# Designing a minibinder against RsfS

The binder covers a patch of the bacterial ribosomal silencing factor RsfS where strands, loops and a helical stretch meet, exposing aromatic and aliphatic side chains alongside acidic ones. The starting design has 63 residues and reaches this surface with its N-terminal loop and its first and third helices. All structures and binding outcomes here are computer predictions, not measurements.

Target sequence: MGPSESPGGKVVIDLDSLEKVRIIASTVRDKKAKDVTVLELKEISIITDYFVVCSGESTTQVRAIVDHIEERLRSQGFRPAGVEGYRNSQWILMDFGDVIVHVFEDETRKFYTIEKLWLDAPRIEI

Starting binder sequence: RRFRYMLRFMKQYAKELAAGNEEGEKALEEVEKEAEEEEEDDEEDEEIFQLFFDLMDYLAKLQ

Folding the sequences together gives this model.
């Protein structure tokens, strides 16, 4: 989608939430993330529209995945509102507002099982 | 402090699940009170997370 023009104004490019999810999913797969799962929360809770959850095999890979997401979305004009857990990289959360990304080290994902909290949320194939 | 974002999400969703159920609202209030007392100690972050995780399990069963 290209920018649109309005009289005498500047153009702002918006990505809809699902487009952000598609970019994020592609990005994490480029870094060999495992078990990429997308939860649709948009009609479940006001928290956000989507969770994207994936795993790395090591904290080094988890950090690499997150760095790649940050770089790719920054090139699209988006910065996270917050990032949590980067120092230890066992579970990194990136808040993009309408999309929340969770990147786990494998064993940490099994331990916390956060997806269980939203069993009723539709899973989306992307 | 660990789990700040995730606790905010769990608190909000627990509030949504508890709405309109007196037992659920009481349980939520008690967990929030207990969690507030423990938030003064960083070593309690995982215990606070588990309190809300268990609360959400309970609230889901009340549905």
């Amino acid at each position: 989608m290209g920018p649109s023009e309005s009289p005498g104004g500047k153009v702002v490019i918006d990505l809809d939430s699902l487009e952000k999810v598609r970019i994020i999913a592609s990005t994490v797969r480029d870094k060999k993330a495992k078990d990429v799962t997308v939860l649709e929360l948009k009609e479940i809770s006001i928290i956000t529209d989507y969770f994207v959850v994936c795993s790395g095999e090591s904290t080094t890979q988890v950090r690499a995945i997150v760095d790649h997401i940050e770089e790719r979305l920054r090139s699209q004009g988006f910065r996270p509102a917050g990032v949590e857990g980067y120092r230890n990289s066992q579970w990194i959360l990136m808040d993009f507002g309408d999309v929340i990304v969770h990147v786990f080290e494998d064993e940490t994902r099994k331990f916390y099982t956060i997806e269980k909290l939203w069993l009723d949320a539709p899973r989306i194939e992307i | 402090r660990r789990f700040r974002y995730m606790l905010r999400f769990m608190k909000q969703y627990a509030k949504e699940l508890a709405a309109g159920n007196e037992e659920g609202e009481k349980a939520l209030e008690e967990v929030e009170k207990e969690a507030e007392e423990e938030e003064e100690d960083d070593e309690e972050d995982e215990e606070i997370f588990q309190l809300f995780f268990d609360l959400m399990d309970y609230l889901a069963k009340l549905q």

Every mutation is in the binder, and each step is compared with the current lead, the best design so far.

## Step 1

Would R4K/F9L/Y13H strengthen the binder's grip on the target?

Prediction: No, the modelled grip is far weaker.

In the lead's first helix, Arg4 makes a backbone hydrogen bond with target Glu84, Phe9 rests on target Ile47, Phe51 and Ile100, and Tyr13 lies against target Ile44, Ser45, Ile47 and Trp118. Shrinking both aromatic residues may leave gaps, but the variant has no reliable pose to check.

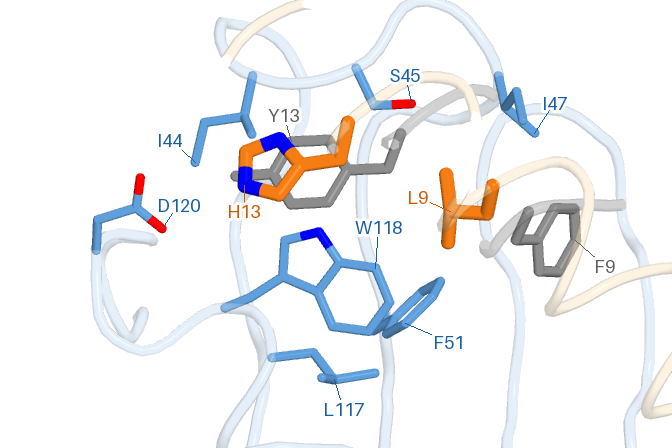
Y13H and F9L near target Ile44, Ile47, Phe51 and Trp118, with old side chains gray, new ones orange and target residues blue. Throughout, dashed lines are the polar contacts of just the one model drawn; the discussion ignores those that don't recur across predictions.

## Step 2

Does M6F/E16Y/M56I bring stronger binding than the current lead's?

Prediction: No, expected binding weakens sharply.

The binder's Met6, in the first helix, fits against target Trp91, Ile114 and Trp118. Its Glu16 hydrogen-bonds to target Ser45 and the Ile46 backbone, while its Met56, in the third helix, touches target Leu117. Rigid rings may fit worse than flexible chains, though the variant's placement is too uncertain to tell.

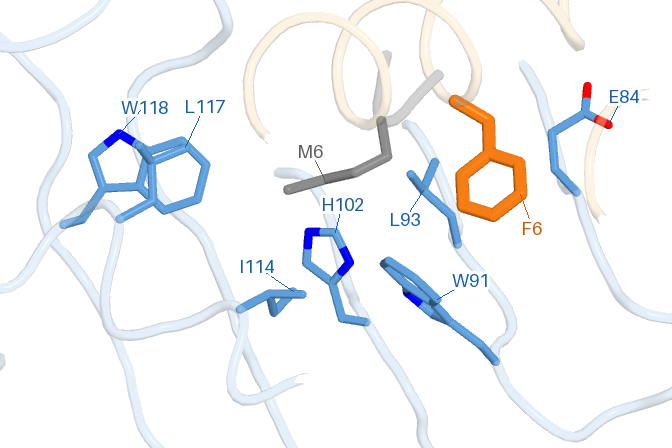
M6F among target Trp91, Leu93, Ile114 and Trp118.

## Step 3

Does F9Y/F49M improve complementarity with the target?

Prediction: No, computed binding is much worse.

Tyrosine brings a hydroxyl to the nonpolar site of binder Phe9. Methionine removes the third-helix ring that lies on target Trp91 and Tyr112. Either could be costly, and no dependable complex emerges.

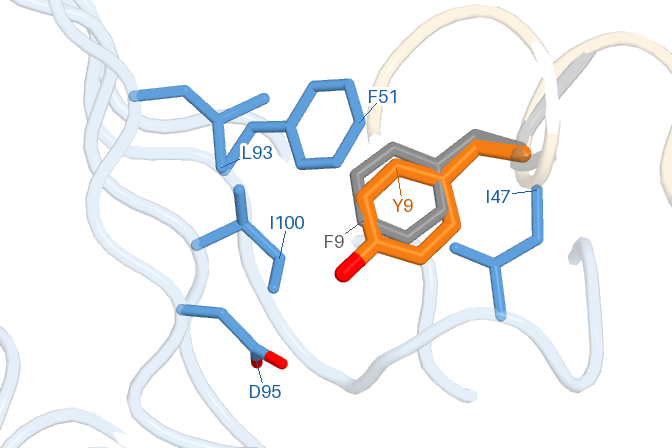
F9Y laid onto the lead's pose, beside target Ile47, Phe51 and Ile100.

## Step 4

Is R4K/M56F likely to improve, impair or maintain binding?

Prediction: It likely impairs binding severely.

Lysine keeps the charge at binder position 4, whose bond with target Glu84 involves backbone. Phenylalanine adds rigid bulk where methionine meets target Leu117. Crowding is possible, but without a trustworthy pose the loss remains unexplained.

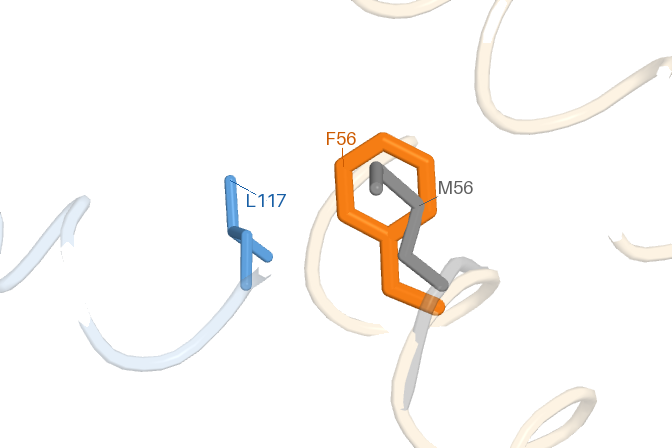
M56F laid onto the lead's pose, next to target Leu117.

## Step 5

How would you describe the impact of F9L/F49W on binding?

Prediction: Strongly negative, most likely.

Both positions stay hydrophobic, but the side chain facing target Phe51 shrinks while the one facing target Trp91 and Tyr112 grows. The variant cannot be placed with confidence, so shape mismatch is only a guess.

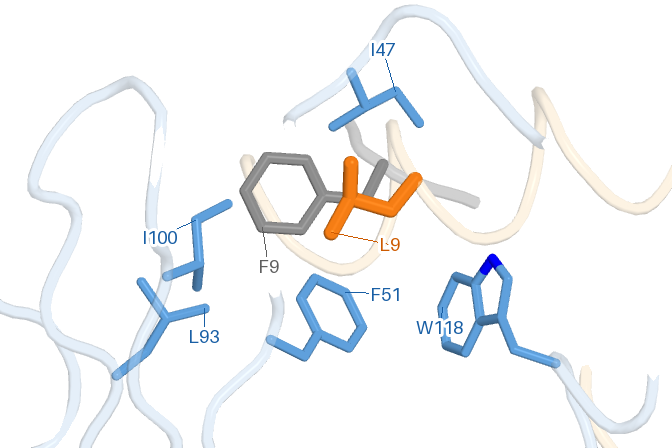
F9L with target Ile47, Phe51, Ile100 and Trp118.

## Step 6

Would Y13F/F49I/M56L tighten the binder's hold?

Prediction: No, the predicted hold loosens greatly.

Binder position 13 loses its hydroxyl near target Ser45 and Trp118, position 49 loses its ring against target Tyr112, and position 56 becomes branched beside target Leu117. These look conservative, yet together they yield no credible pose.

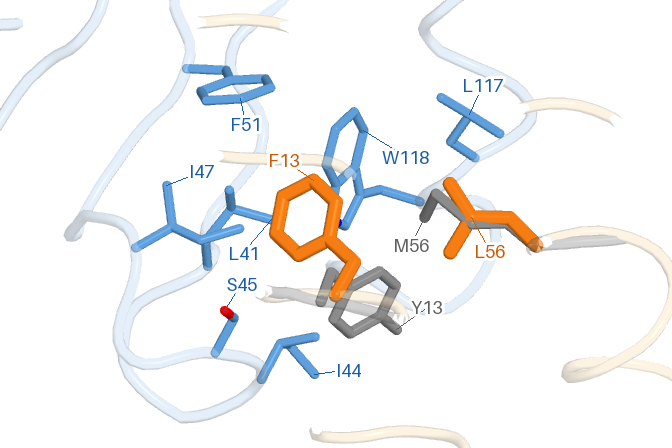
Y13F and M56L laid onto the lead's pose, with target Ile44, Ser45, Leu117 and Trp118.

## Step 7

Does R4T/F9H give stronger binding than the current lead's?

Prediction: No, modelled binding falls steeply.

Threonine removes a positive charge near target Glu84 and favors helices less than arginine does. Histidine puts a polar ring against target Ile47, Phe51 and Ile100, which cannot satisfy its nitrogens. Both are plausible costs, although the bound arrangement is unresolved.

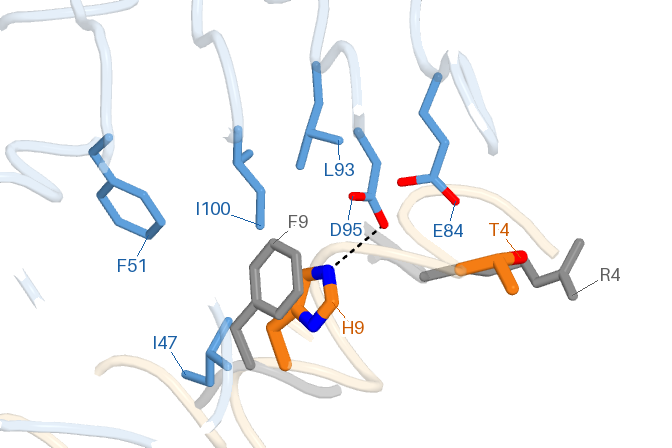
F9H and R4T with target Ile47, Phe51, Glu84 and Ile100.

## Step 8

Does Y5D/E16K make the two surfaces fit better?

Prediction: No, expected binding worsens considerably.

The binder's Tyr5, in the first helix, lies across target Gly82, Glu84, Leu93 and Asp95. Aspartate gives up that coverage and may repel both acids. Lysine at binder position 16 cannot accept hydrogen bonds as glutamate does beside target Ser45. No convincing pose is found.

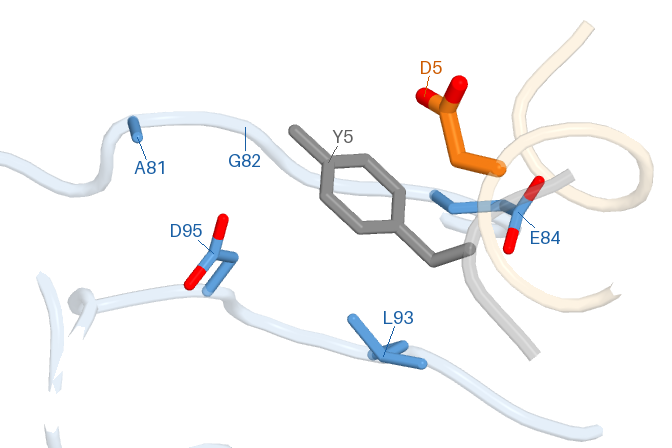
Y5D laid onto the lead's pose, near target Glu84, Leu93 and Asp95.

## Step 9

Should F3K/Y13F improve, impair or maintain binding?

Prediction: It likely impairs binding heavily.

The binder's loop residue Phe3 leans on target Trp91 and Tyr112, and lysine puts a charge in place of that ring. Binder position 13 again loses its hydroxyl. Lost nonpolar packing could matter, but the model settles on no clear complex.

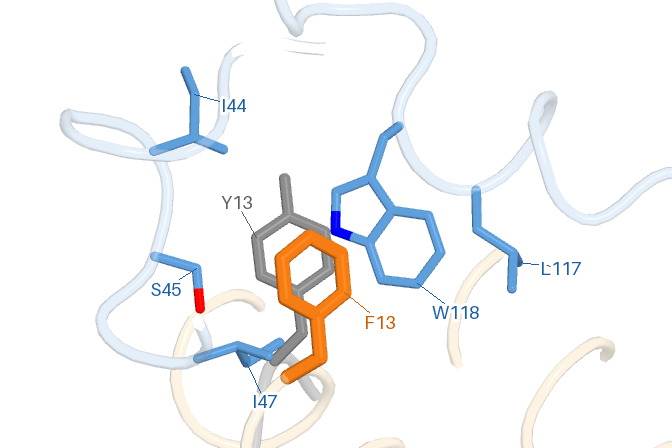
Y13F laid onto the lead's pose, among target Ile44, Ser45, Ile47 and Trp118.

## Step 10

What impact does R2V/R4K/Q12D/Y13H have on binding?

Prediction: Positive, most likely, and this becomes the current lead.

In the binder's loop, Val2 trades arginine's hydrogen bond to target Tyr112 for packing on target Glu84 and Trp91. Binder Lys4 makes no lasting contact. Where binder Gln12 packed on target Ile46 and Ile47, Asp12 keeps Ile47 and hydrogen-bonds to target Ser45. Binder His13 retains target Ile44 and Trp118 and adds a hydrogen bond to target Asp120.

Short polar side chains may suit these target loops, offsetting lost backbone bonds to target Glu84. R4K and Y13H also appear in step 1, so the accompanying mutations evidently matter.

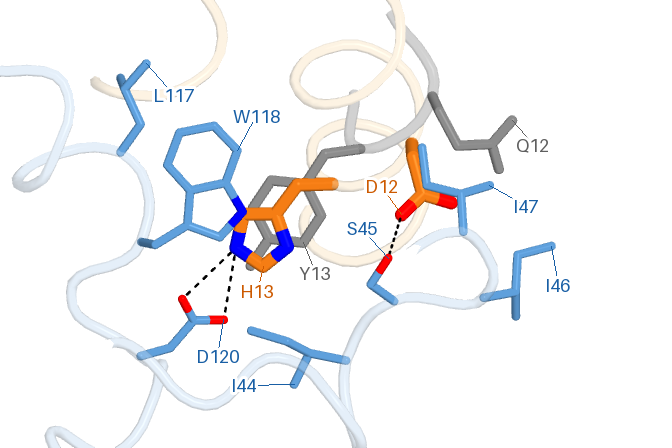
Y13H and Q12D with target Ile44, Ser45, Ile47, Trp118 and Asp120.

## Step 11

Would F3P/E16Y/L55A strengthen the grip?

Prediction: No, the computed grip weakens greatly.

Binder Pro3 keeps target Trp91 but exchanges Tyr112 for Leu93. Binder position 16, which now only grazes target Ile44, makes no steady contact as tyrosine. Position 55, in the third helix, makes none before or after. Target Asp95 loses its hydrogen bond with binder Tyr5 and its salt bridge with binder Arg8, perhaps without enough in return.

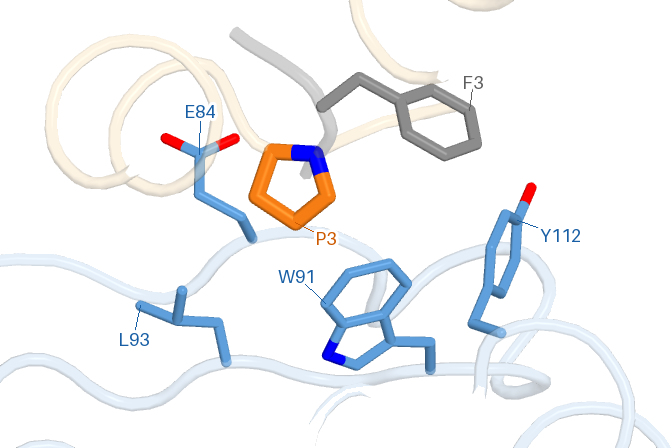
F3P beside target Glu84, Trp91, Leu93 and Tyr112.

## Step 12

Does E16Y/M56I bind more strongly than the current lead?

Prediction: Yes, stronger binding is expected, and both mutations carry forward.

Binder Tyr16 now packs on target Ile44, plausibly because a ring offers more nonpolar surface than glutamate. Binder Ile56 preserves methionine's contact with target Leu117, and binder His13 gains a hydrogen bond to the Leu117 backbone. The same pair loses in step 2, but with M6F and on a different lead.

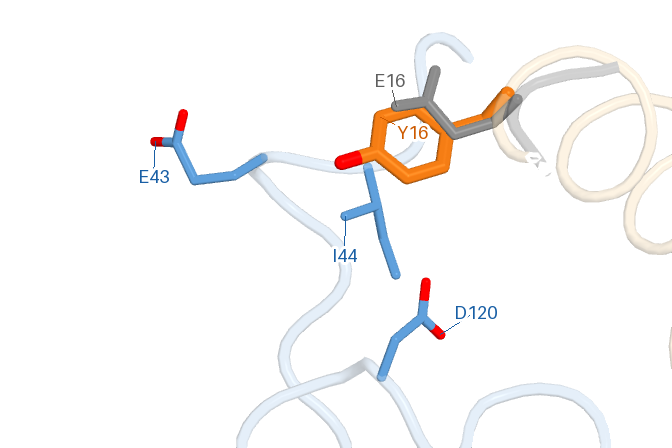
E16Y near target Glu43, Ile44 and Asp120.

## Step 13

Does M6F/F9L improve complementarity at the interface?

Prediction: No, modelled binding is far worse.

Binder Phe6 keeps methionine's partners and also reaches target Phe51, His102 and Leu117. Binder Leu9, however, holds only target Ile100, losing Ile47, Thr48, Phe51 and Trp118. Binder Arg8 and Asp12 lose their bonds to target Asp95 and Ser45, respectively. The larger residue at position 6 may shift the helix, gaining contacts at its neighbors' expense.

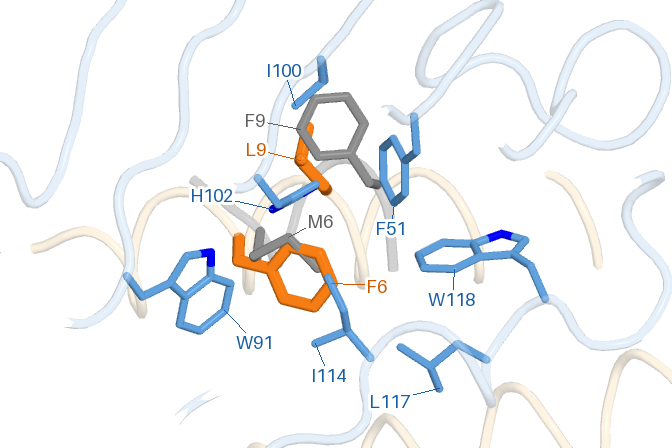
M6F and F9L among target Phe51, Trp91, Ile100, His102 and Trp118.

## Step 14

Is F3P/R8V/F9L likely to improve, impair or maintain binding?

Prediction: It likely improves binding, and becomes the current lead.

Binder Pro3 packs on target Glu84, Trp91 and Leu93, while binder Val2 takes over Phe3's contact with target Tyr112. Val8, in the binder's first helix, gives up the salt bridge to target Asp95 and merely brushes target Ile47. With Met6 beside it, binder Leu9 keeps target Ile47, Phe51, Ile100 and Trp118.

Binder Lys4 and Tyr5 regain backbone hydrogen bonds with target Glu84, suggesting that the start of the helix seats better. F3P and F9L both appear in earlier losses, so the credit belongs to the combination.

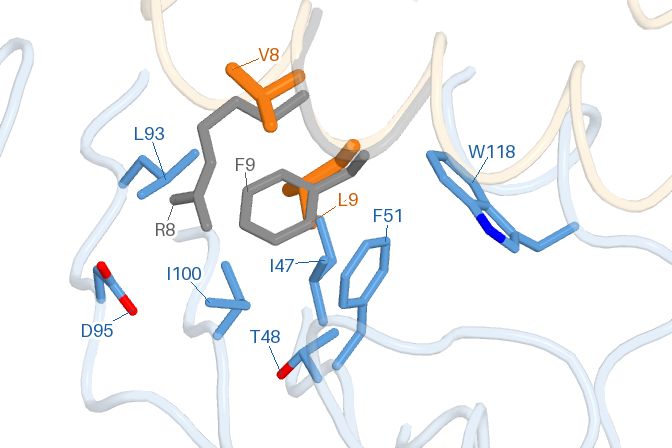
F9L and R8V with target Ile47, Phe51, Asp95, Ile100 and Trp118.

## Step 15

How would you rate the impact of V8A/H13M/F49V on binding?

Prediction: Very negative, most likely.

Binder Val8 has little contact to lose. Methionine, though, cannot replace binder His13's hydrogen bonds to target Asp120 and the Leu117 backbone, and valine has less reach than binder Phe49 toward target Tyr112 and Ile114. These costs are inferred, as no reliable pose forms.

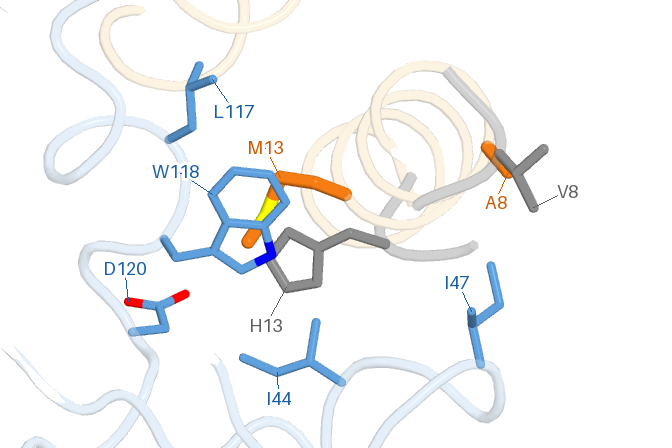
H13M and V8A with target Ile44, Ile47, Leu117, Trp118 and Asp120.

## Step 16

Would D12I/E46Q/I56S firm up the binder's grip?

Prediction: No, the expected grip is much weaker.

Isoleucine cannot make binder Asp12's side-chain hydrogen bond to target Ser45. Glutamine neutralizes Glu46, the third-helix residue bonded to target Tyr112, and serine offers target Leu117 little nonpolar surface. The uncertain pose leaves their separate costs unknown.

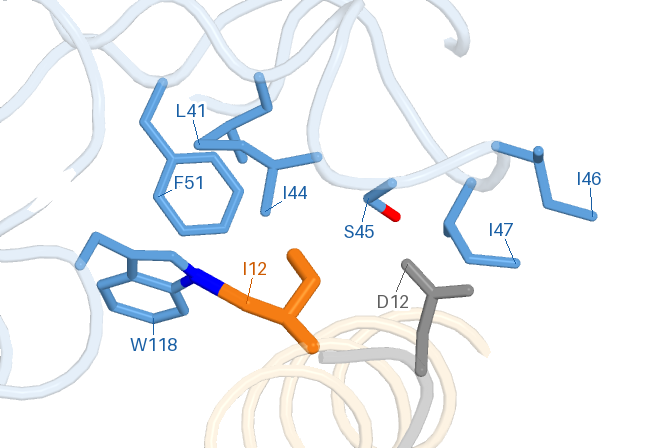
D12I near target Ile44, Ser45, Ile46 and Ile47.

## Step 17

Does M6Q/L9Q/L17G/E46A yield stronger binding than the current lead's?

Prediction: No, computed binding drops sharply.

Glutamines put polar amides on the hydrophobic surface around target Phe51, Trp91 and Trp118. Glycine may loosen the binder's first helix where Leu17 just reaches target Asp120, and alanine removes the carboxylate bonded to target Tyr112. No dependable complex remains.

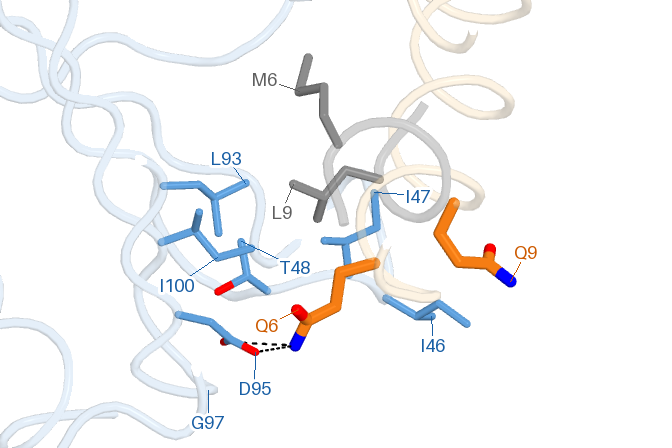
L9Q and M6Q with target Ile47, Thr48, Leu93 and Ile100.

## Step 18

Does V2R/K4P/H13Q/F53M improve the fit to the target?

Prediction: No, predicted binding worsens greatly.

Binder Arg2 still packs on target Trp91 and Tyr112, and Met53, in the third helix, still meets target Leu117. Binder Pro4 lacks a backbone NH and only touches target Glu84, with no hydrogen bond. Binder Gln13 keeps target Trp118 and the Leu117 backbone bond but loses Ile44 and Asp120. The missing hydrogen bonds may explain the decline.

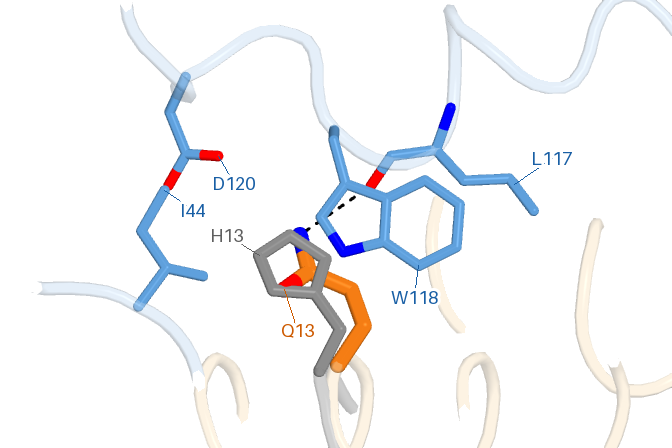
H13Q with target Ile44, Leu117, Trp118 and Asp120.

## The resulting design

The best design is the lead from step 14, which accumulates R2V/F3P/R4K/R8V/F9L/Q12D/Y13H/E16Y/M56I. It is predicted to bind far better than the start, with a confidently modelled interface.

Final binder sequence: RVPKYMLVLMKDHAKYLAAGNEEGEKALEEVEKEAEEEEEDDEEDEEIFQLFFDLIDYLAKLQ

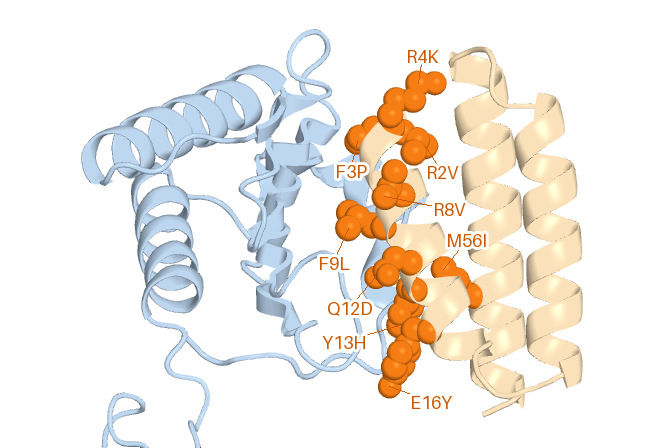
The final complex, with the target pale blue, the binder pale orange and side chains that differ from the start as orange spheres.

## What this target wants

No step tests a mutation alone, so these preferences are inferred from combinations.

The predictions favor a hydrophobic center on the binder's first helix: flexible Met6 against target Trp91, Ile114 and Trp118, leucine or phenylalanine at position 9 against target Ile47, Phe51 and Ile100, and Met10 on target Leu117. At the start of that helix, they favor compact Val2 and Pro3 on target Trp91, backbone hydrogen bonds from positions 4 and 5 to target Glu84, and Tyr5's ring over target Leu93.

Along the target's loops, they favor binder Asp12 bonded to Ser45, binder His13 bonded to Asp120 and the Leu117 backbone, and binder Tyr16 on Ile44. On the third helix, they favor Glu46 and Phe49 against target Tyr112, with nonpolar Phe53 and Ile56 on target Leu117.

The predictions argue against added bulk at binder position 6, polar groups at 6, 9 or 56, proline at 4, aspartate at 5, and replacing Phe49 or the hydrogen-bonding Asp12, His13 and Glu46.